Swapping side chains on a nanobody against a bacterial cytoplasmic protein

The target, a bacterial cytoplasmic protein or possibly one domain of it: MKKKPKNYEITLWSGMNELFRAEIPSGCITDQKLHDLLRCLVSKAGLTFQEICDSYVKKNTRNYASHLEITTDDNMTRTTYSCGSDPYATATVKYRPDEELNNHGDE

The starting binder, a 114-residue nanobody: QVQLQESGGGLVQAGGSLRLSCAASGSISEIISMGWYRQAPGKQREFVAISIFDIALYAGSVKGRFTISRDNAKNTVYLQMNSLEPEDTAVYYCNVYVDEQEYWGQGTQVTVSA

Here is the predicted structure of the unmutated complex.
Amino acid sequence: MKKKPKNYEITLWSGMNELFRAEIPSGCITDQKLHDLLRCLVSKAGLTFQEICDSYVKKNTRNYASHLEITTDDNMTRTTYSCGSDPYATATVKYRPDEELNNHGDE
Amino acid sequence: QVQLQESGGGLVQAGGSLRLSCAASGSISEIISMGWYRQAPGKQREFVAISIFDIALYAGSVKGRFTISRDNAKNTVYLQMNSLEPEDTAVYYCNVYVDEQEYWGQGTQVTVSA
């Protein structure tokens, strides 16, 4: 599948502390698996097993929690996927307008 | 406070194997990721593999041939490189994200002869 040269900048936060940051080529991971990676980061960083379980309960039930919901903020200049609130993880699309790279794994 | 010690590079014939190691030492509470990048002469540094906690991701050009692994008790990451090709020739750099900081190794040369 032909892909535009882009990276994901992945971050993980707890409160005001950046626990993790990495930039990877988009070709390393499908979008669906990227969402799962964000869920894994949030889960590992600060969710108990019960909080994870509660995130899969049907909405509008007593135990529902939104810890693992993915939101997308897509505007004219950037796309950001987010998971969680505290801790939370994001993946931001970063294009390379100053240096066009092919999909062979550059930067 | 964190020091990285890389080892395992060298000269090998095409089809051979090498295992790179990178050990992190110092004042360390938790390592989030450990990974490998490489740079061939005249080329930009490129992603090879990363282990984010226990999740391994690979560049397409090395998937199936290289395996990343971690020993969390020793704060060490390994890159097992099998079926090496001349195109894998590069300086390999360890990258570690720990305690809210990113660290890079000094690099180790891998040379694959035809």
């Amino acid at each position: 599948m032909k892909k535009k040269p882009k990276n994901y900048e992945i971050t993980l936060w707890s409160g005001m502390n950046e626990l993790f940051r990495a930039e990877i080529p988009s070709g390393c991971i499908t979008d669906q698996k990227l969402h799962d990676l964000l869920r894994c980061l949030v889960s590992k960083a600060g969710l108990t097993f019960q909080e994870i379980c509660d995130s899969y309960v049907k909405k509008n039930t007593r135990n529902y929690a939104s810890h693992l919901e993915i939101t997308t903020d897509d505007n004219m200049t950037r796309t950001t996927y987010s998971c969680g609130s505290d801790p939370y993880a994001t993946a931001t699309v970063k294009y390379r307008p100053d240096e066009e790279l092919n999909n062979h794994g550059d930067e | 406070q964190v020091q990285l010690q890389e080892s395992g590079g060298g000269l090998v014939q095409a089809g051979g194997s090498l295992r790179l190691s990178c050990a992190a030492s110092g004042s360390i509470s938790e390592i989030i990721s450990m990974g490998w990048y490489r740079q061939a002469p005249g080329k930009q540094r490129e992603f090879v593999a990363i282990s984010i906690f226990d999740i391994a991701l690979y560049a397409g050009s090395v998937k199936g041939r290289f395996t990343i692994s971690r020993d969390n008790a020793k704060n060490t990451v390994y890159l097992q490189m099998n079926s090496l090709e001349p195109e894998d020739t590069a300086v390999y750099y360890c990258n570690v994200y720990v305690d809210e900081q990113e660290y890079w190794g000094q690099g180790t040369q891998v040379t694959v002869s035809a």

The site spanned two kinds of surface on the target. Strands supplied Leu12 and the run from Glu18 to Pro25, including the aromatic Phe20. Helices supplied Cys28, Lys33, Asp36, Leu37, Cys40, Leu41 and Lys44, and a loop added Ile29.

At the start, the binder's Ile32 and Ser33 in CDR1 and Ile52 in CDR2 gathered around the target's Phe20. Also from CDR2, Phe53 and Ile55 lay against the target's Leu37-to-Lys44 stretch, while Leu57 met its Ile29. Framework Phe47 covered the target's Ile24, Pro25 and Cys28, and CDR3 reached the region from Asn17 to Arg21. Numbering is sequential along each chain and follows no antibody scheme.

However plausible they look, all the structures and binding effects here were computed, never measured. Each mutant was built from and compared with the parent, meaning the best design up to that point.

1. Y97P, E100R and E102Q on the target: probable improvement. All three swaps sat in CDR3. Tyr97 had hydrogen-bonded to the target's Glu18 and leaned on Phe20 and Arg21, a pair that proline only brushed. Position 100 left the target's Asn17 to lie against Trp13 and Glu18 and bond to the Met16 backbone. Gln102 found the target's Arg21 backbone, where glutamate had made no lasting contact. Shedding negative charge near Glu18 may have helped, though no swap could take sole credit. This mutant became the parent.

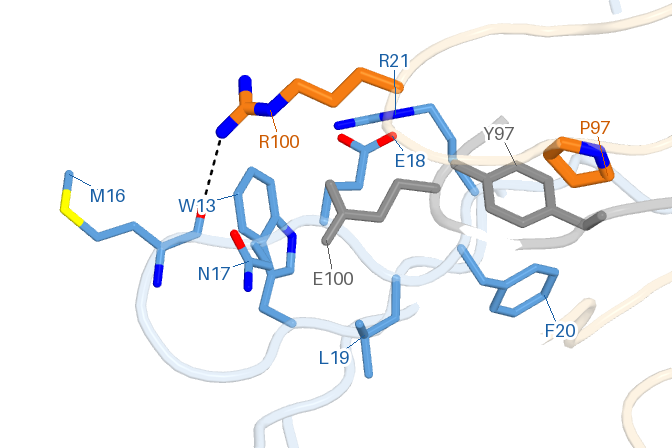
Y97P and E100R near the target's Trp13 and Met16 to Arg21, with old side chains in gray, new ones in orange and target residues in blue. Throughout, dashed lines are the polar contacts of just the one model drawn; the discussion ignores those that don't recur across predictions.

2. After F53Y, L57F and Y58H, the binder likely bound far more loosely. The prediction could not place it reliably. In the parent's CDR2, Phe53 had rested on the target's Leu12, Leu41 and Lys44, Leu57 had met Ile29, and Tyr58 had grazed Cys28. A hydroxyl among leucines or a bulky ring at 57 could each have been at fault. The parent stayed.

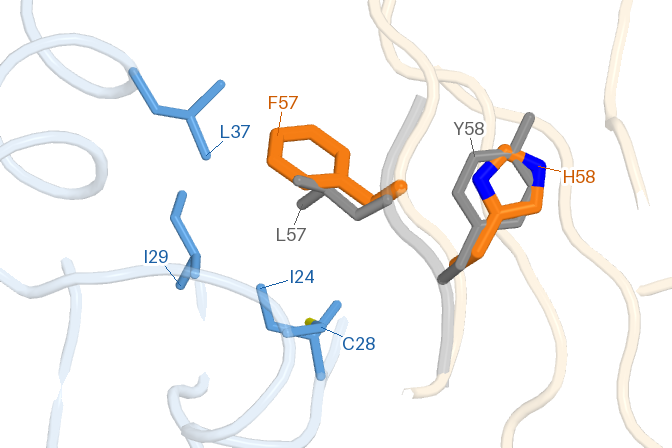
L57F and Y58H, laid onto the parent's pose, near the target's Ile24, Cys28, Ile29 and Leu37.

3. On this prediction, I55L with P97E made binding much weaker. No dependable complex emerged. The binder's Ile55 had sat on the target's Leu37, and leucine moved its branch point. Glutamate at 97 put a negative charge back into CDR3, where proline had skimmed the target's Phe20 and Arg21. The two effects could not be separated, and both swaps were dropped.

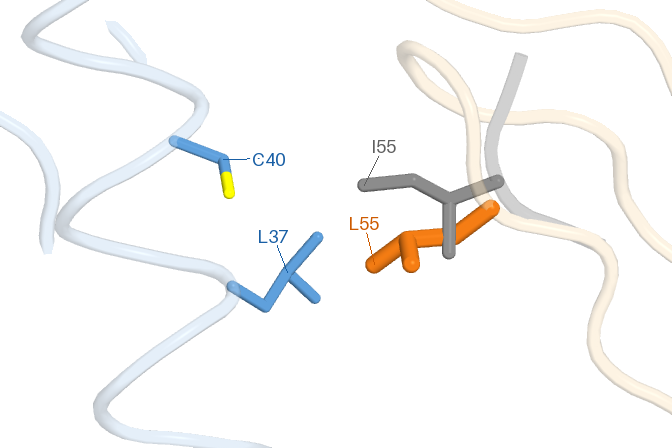
I55L, laid onto the parent's pose, beside the target's Leu37 and Cys40.

4. Predicted binding strength for the I55L and Y58D mutant was far lower than for the parent. The contacts did not explain why. Leu55 still lay on the target's Leu37, Asp58 grazed Cys28 as tyrosine had, and the binder's Asp54 even gained a salt bridge to the target's Lys44. Neither swap was kept.

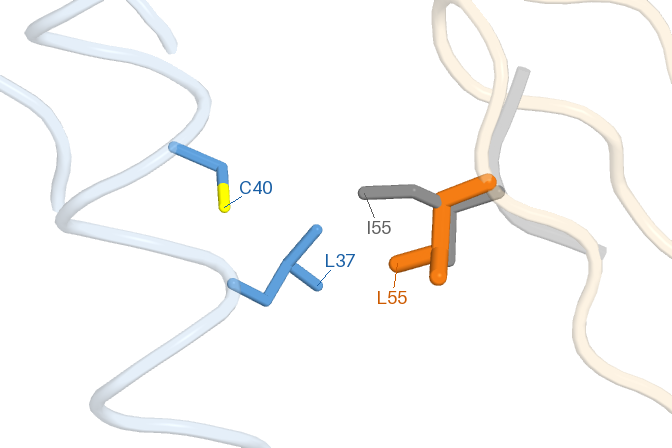
I55L next to the target's Leu37 and Cys40.

5. The I52F, F53H and D99H form of the binder was predicted to grip the target far less tightly. Its position was left uncertain. Ile52 had pressed against the target's Phe20, where a ring may have been too large. Histidine offered a more polar partner to the target's Leu12 and Leu41 than Phe53 had, while Asp99 in CDR3 had hardly reached Glu18. The parent stood.

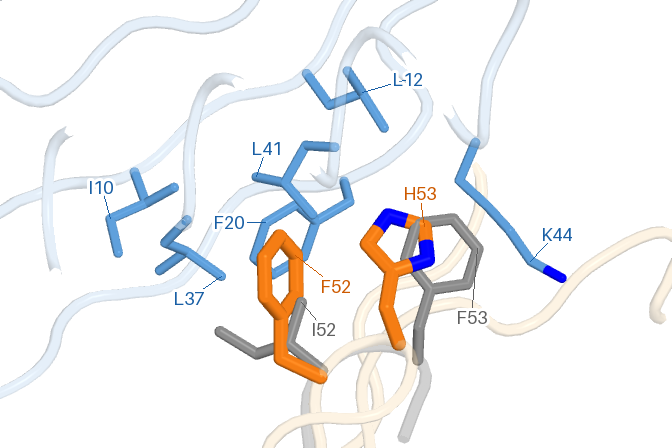
F53H and I52F, laid onto the parent's pose, among the target's Leu12, Phe20, Leu37, Leu41 and Lys44.

6. I32W, F53Y and L57D on the target: probable severe impairment. There was no trustworthy pose to inspect. The binder's Ile32 had nestled against the target's Leu19 and Phe20, and tryptophan needed much more room. Tyr53 again brought a hydroxyl toward leucines, and Asp57 put a charge where leucine had met the target's greasy Ile29. Any of these might have hurt, and all were discarded.

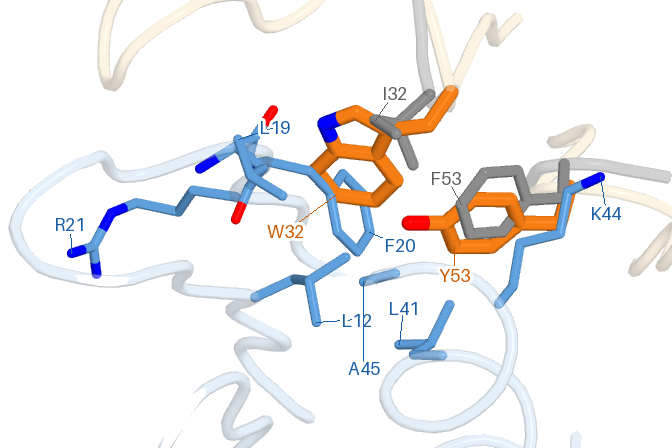
F53Y and I32W, laid onto the parent's pose, near the target's Leu12, Leu19, Phe20, Leu41 and Lys44.

7. After I32V, S33N and Y58E, the binder likely bound much more loosely. It settled into no convincing position. Both CDR1 residues had touched the target's Phe20, so shrinking one and enlarging the other may have spoiled the fit around that ring. Glu58 also replaced an aromatic with a charge near the target's Cys28. The parent was unchanged.

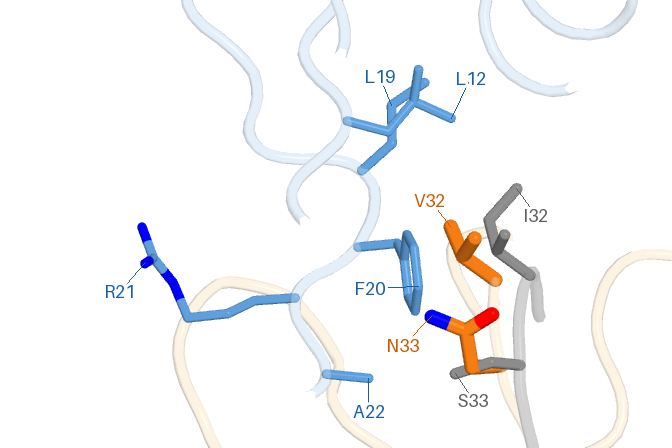
I32V and S33N, laid onto the parent's pose, by the target's Leu19, Phe20, Arg21 and Ala22.

8. On this prediction, I28F with F53I made binding stronger. The binder's position 28, in CDR1, had no persistent target contact before or after. Ile53 kept the target's Leu41 and Lys44 and traded Leu12 for Cys40, suggesting that a compact, branched side chain suited the helix surface. The binder's Glu30 gained a salt bridge to Lys44 and its Ile52 reached Leu37. Ile55 shifted from the target's Leu37 to Cys40, and Arg100 left Trp13. F53I was the likelier contributor, but it was not tested alone. Both swaps entered the new parent.

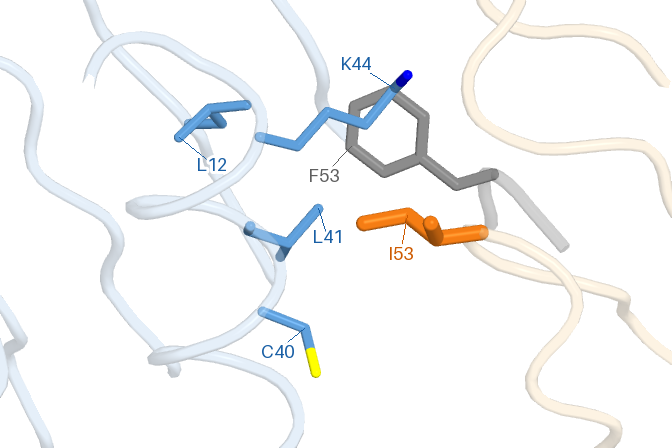
F53I among the target's Leu12, Cys40, Leu41 and Lys44.

9. Predicted binding strength for the I50G mutant was far below the parent's. No reliable pose was found. Ile50, in CDR2, had lain against the target's Ile24. Glycine removed that hydrophobic side chain and made the backbone more flexible, so it may have left a cavity or loosened the loop. Ile50 was retained.

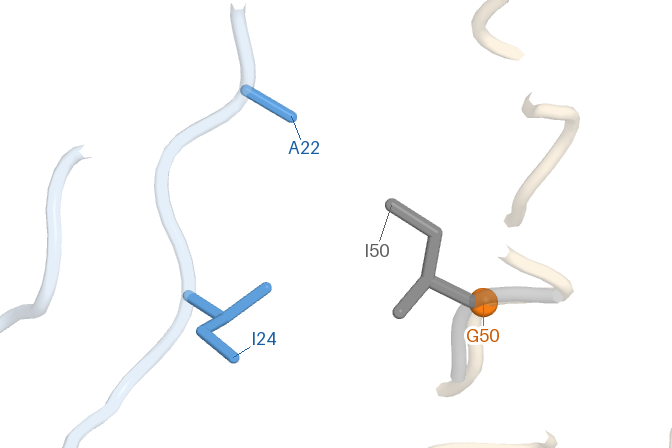
I50G, laid onto the parent's pose, opposite the target's Ala22 and Ile24.

10. The L57V form of the binder was predicted to grip the target more tightly. Valine touched the target's Cys28 and Ile29 just as leucine had, but its neighbors gained. The binder's Ala56 made a backbone hydrogen bond to the target's Lys33, and Ile55 regained Leu37. The shorter side chain perhaps let CDR2 settle closer. In exchange, Ile32 lost the target's Leu19 and Arg100 lost its bond to Met16. This mutant took over as parent.

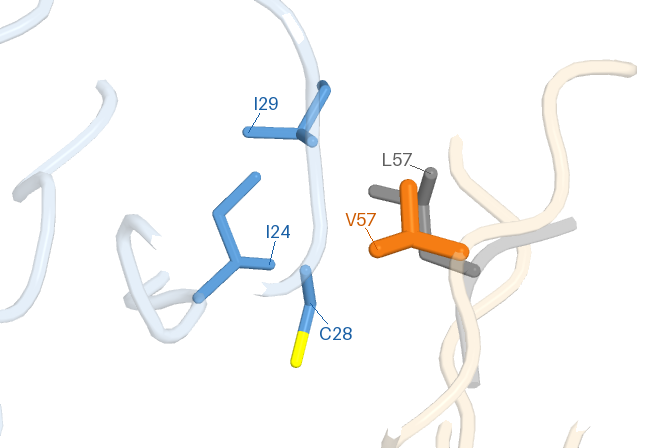
L57V beside the target's Ile24, Cys28 and Ile29.

11. I32L and V57I on the target: probable impairment. Leu32 kept the target's Phe20 and added Lys44, while Ile57 added Ile24 to Cys28 and Ile29. The binder's Tyr37 bonded to the target's Glu23 backbone, Phe47 picked up Ile24, and Pro97 leaned on Arg21. Yet the bond from Ala56 to the target's Lys33 vanished. It had also been absent with leucine at 57, hinting that larger residues held the loop away, although I32L could have shared the blame. The parent remained.

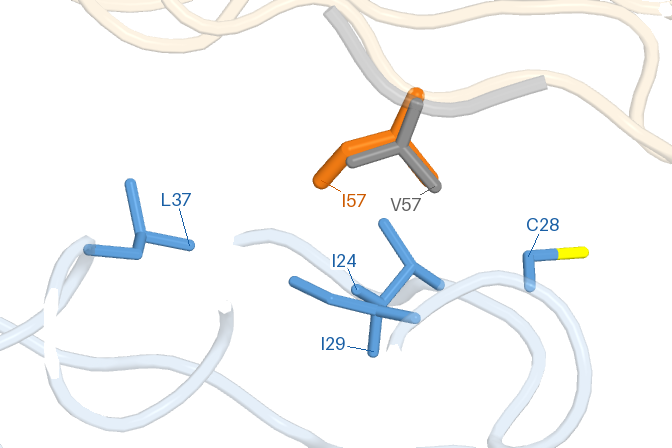
V57I near the target's Ile24, Cys28, Ile29 and Leu37.

12. After I55R, the binder likely bound far more loosely. The modelled complex was too uncertain to read. Ile55 had been seated among the target's Lys33, Leu37 and Cys40. A long, positively charged side chain probably suited neither that hydrophobic seat nor the lysine, even with the target's Asp36 nearby. The swap was set aside.

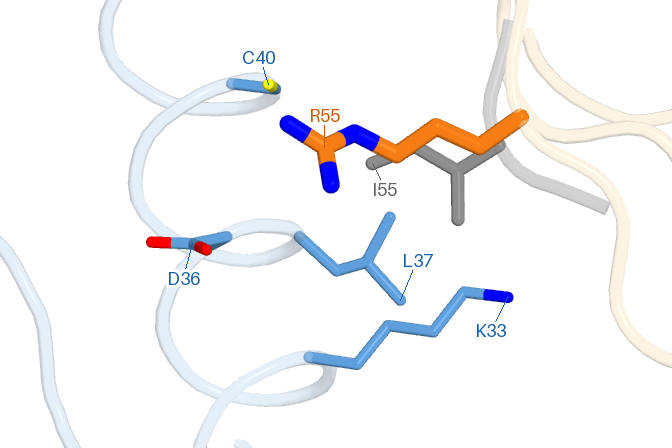
I55R, laid onto the parent's pose, near the target's Lys33, Asp36, Leu37 and Cys40.

13. On this prediction, R100I made binding weaker. By now the binder's Arg100 only skimmed the target's Glu18, and isoleucine actually made closer contact with it. Opposite charges attract without touching, however, so arginine may have supplied a pull that a hydrocarbon could not. Arg100 stayed.

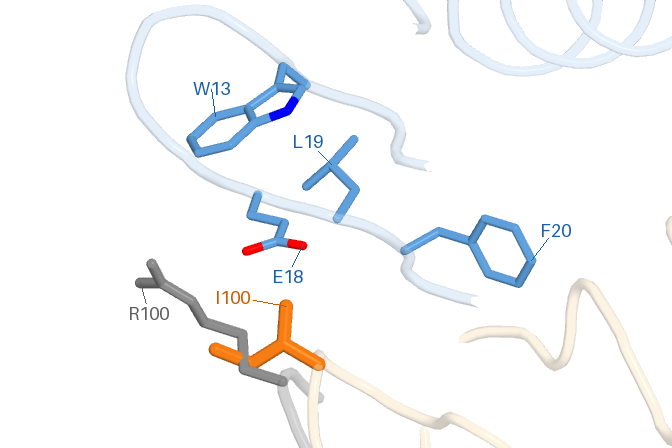
R100I by the target's Trp13, Glu18, Leu19 and Phe20.

14. Predicted binding strength for the I52M and A59K mutant was much lower than for the parent. It had no well-defined pose. Ile52 had spanned the target's Phe20 and Leu37, joining strand to helix, and flexible methionine may have filled that space poorly. Lysine added length and charge where Ala59, also in CDR2, had just brushed the target's Cys28. Neither was carried forward.

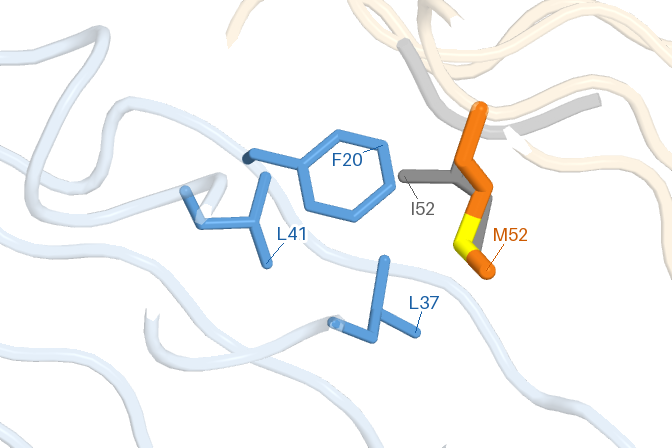
I52M, laid onto the parent's pose, among the target's Phe20, Leu37 and Leu41.

15. The R100D form of the binder was predicted to grip the target much less tightly. Its placement was unreliable. Aspartate reversed the charge beside the target's Glu18, plausibly turning attraction into repulsion. That reading fit the series at position 100, where positive arginine fared best, neutral isoleucine worse and negative aspartate far worse. The parent was kept.

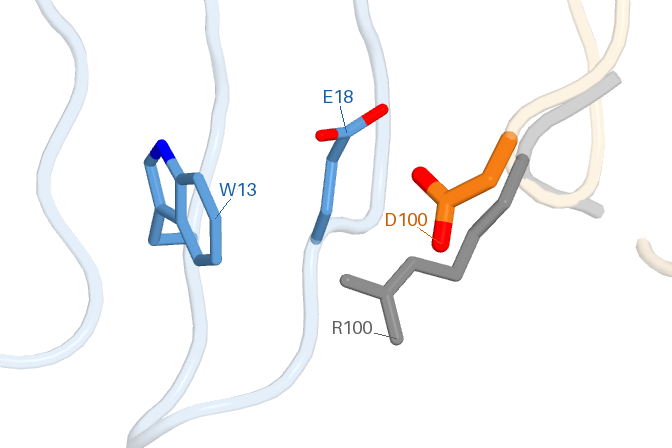
R100D, laid onto the parent's pose, near the target's Trp13 and Glu18.

16. I55A and A59M on the target: probable severe impairment. The prediction gave no firm arrangement. Alanine removed most of the side chain that had covered the target's Lys33, Leu37 and Cys40, while methionine added bulk near Cys28. Lost hydrophobic contact was a reasonable suspect, but crowding could not be excluded. Both swaps were dropped.

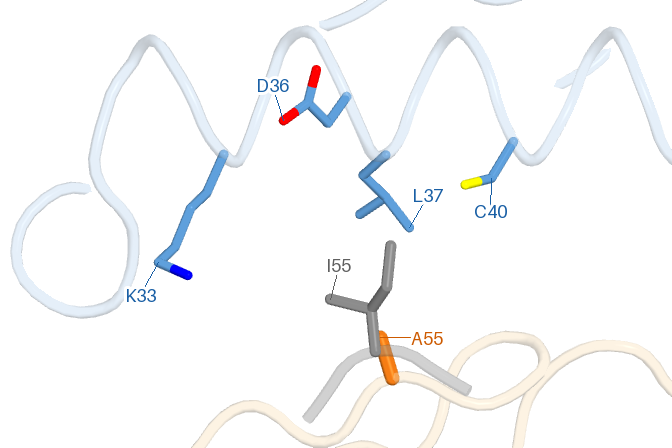
I55A near the target's Lys33, Asp36, Leu37 and Cys40.

17. After I32R, the binder likely bound much more loosely. No credible pose remained. The binder's Ile32 had rested on the target's Phe20. Arginine can stack on aromatic rings, but here it was probably too long and too polar for a patch bordered by leucines. The parent held its place.

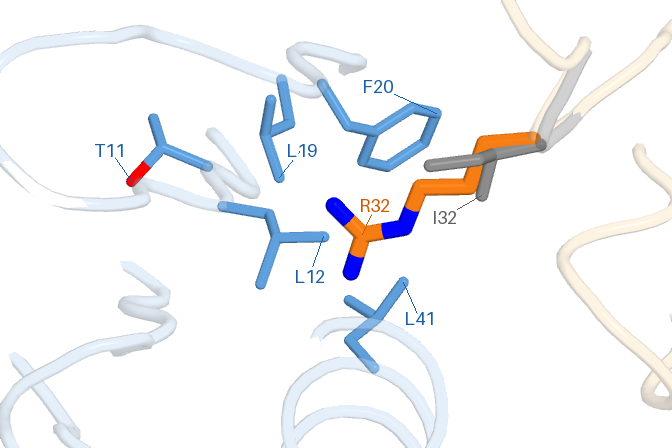
I32R, laid onto the parent's pose, near the target's Leu12, Leu19, Phe20 and Leu41.

18. On this prediction, I50P, I53L and P97L together made binding far weaker. The binder could not be positioned with any certainty. Ile50 had lightly touched the target's Ala22 and Ile24, and proline there may have distorted the backbone. Leu53 reshaped a side chain fitted against the target's Cys40, Leu41 and Lys44. Leu97 removed a rigid CDR3 residue that had skimmed its Phe20 to Ala22. None was adopted.

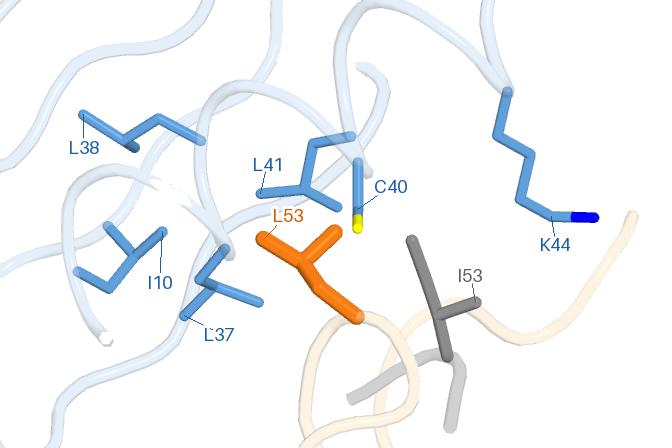
I53L, laid onto the parent's pose, among the target's Leu37, Cys40, Leu41 and Lys44.

19. Predicted binding strength for the I52T mutant was far below the parent's. Its pose was in doubt. Threonine kept isoleucine's branching but was smaller and carried a hydroxyl, probably a poor match for the space between the target's nonpolar Phe20 and Leu37. Ile52 remained.

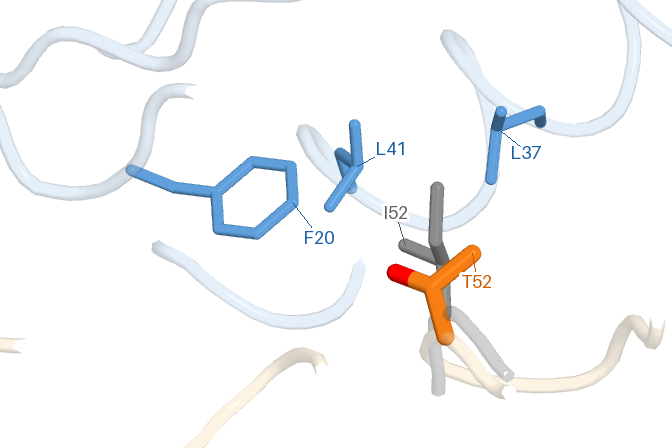
I52T, laid onto the parent's pose, by the target's Phe20, Leu37 and Leu41.

The best design overall was mutant 10, carrying I28F, F53I, L57V, Y97P, E100R and E102Q. It was predicted to bind far better than the starting nanobody, with a confidently modelled interface.

Its sequence: QVQLQESGGGLVQAGGSLRLSCAASGSFSEIISMGWYRQAPGKQREFVAISIIDIAVYAGSVKGRFTISRDNAKNTVYLQMNSLEPEDTAVYYCNVPVDRQQYWGQGTQVTVSA

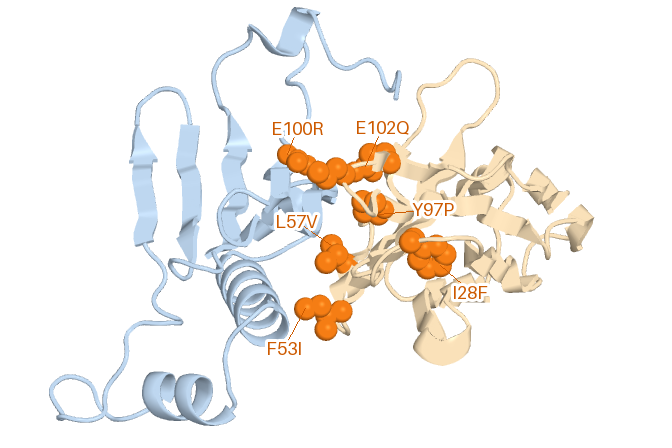
The whole final complex, with the target in pale blue, the binder in pale orange and the side chains that differ from the start as orange spheres.

For this target, the predictions favored compact, branched hydrophobic side chains, mostly in CDR2. Ile52 bridged the target's Phe20 and Leu37, Ile53 covered Cys40, Leu41 and Lys44, and Ile55 covered Lys33, Leu37 and Cys40. Valine was preferred to leucine at 57, against the target's Cys28 and Ile29. The binder's Ile32 and small Ser33 completed the seat for Phe20, and framework Phe47 lay on the target's Pro25 and Cys28.

Around that core, the favored design had a salt bridge from Glu30 to the target's Lys44, and hydrogen bonds from the Ala56 backbone to its Lys33 and from Gln102 to its Arg21 backbone. A positive charge was preferred at position 100, near the target's Glu18.

The clearest things to avoid, each predicted from a single swap, were arginine at 32 or 55, threonine at 52, glycine at 50 and aspartate at 100. Larger rings in the core and replacements for Tyr58 also fared badly, though only in combination with other swaps. Above all, the predictions favored a close hydrophobic fit over the target's Phe20 and its Leu37-to-Lys44 helix, and extra contacts alone were no guarantee of that fit.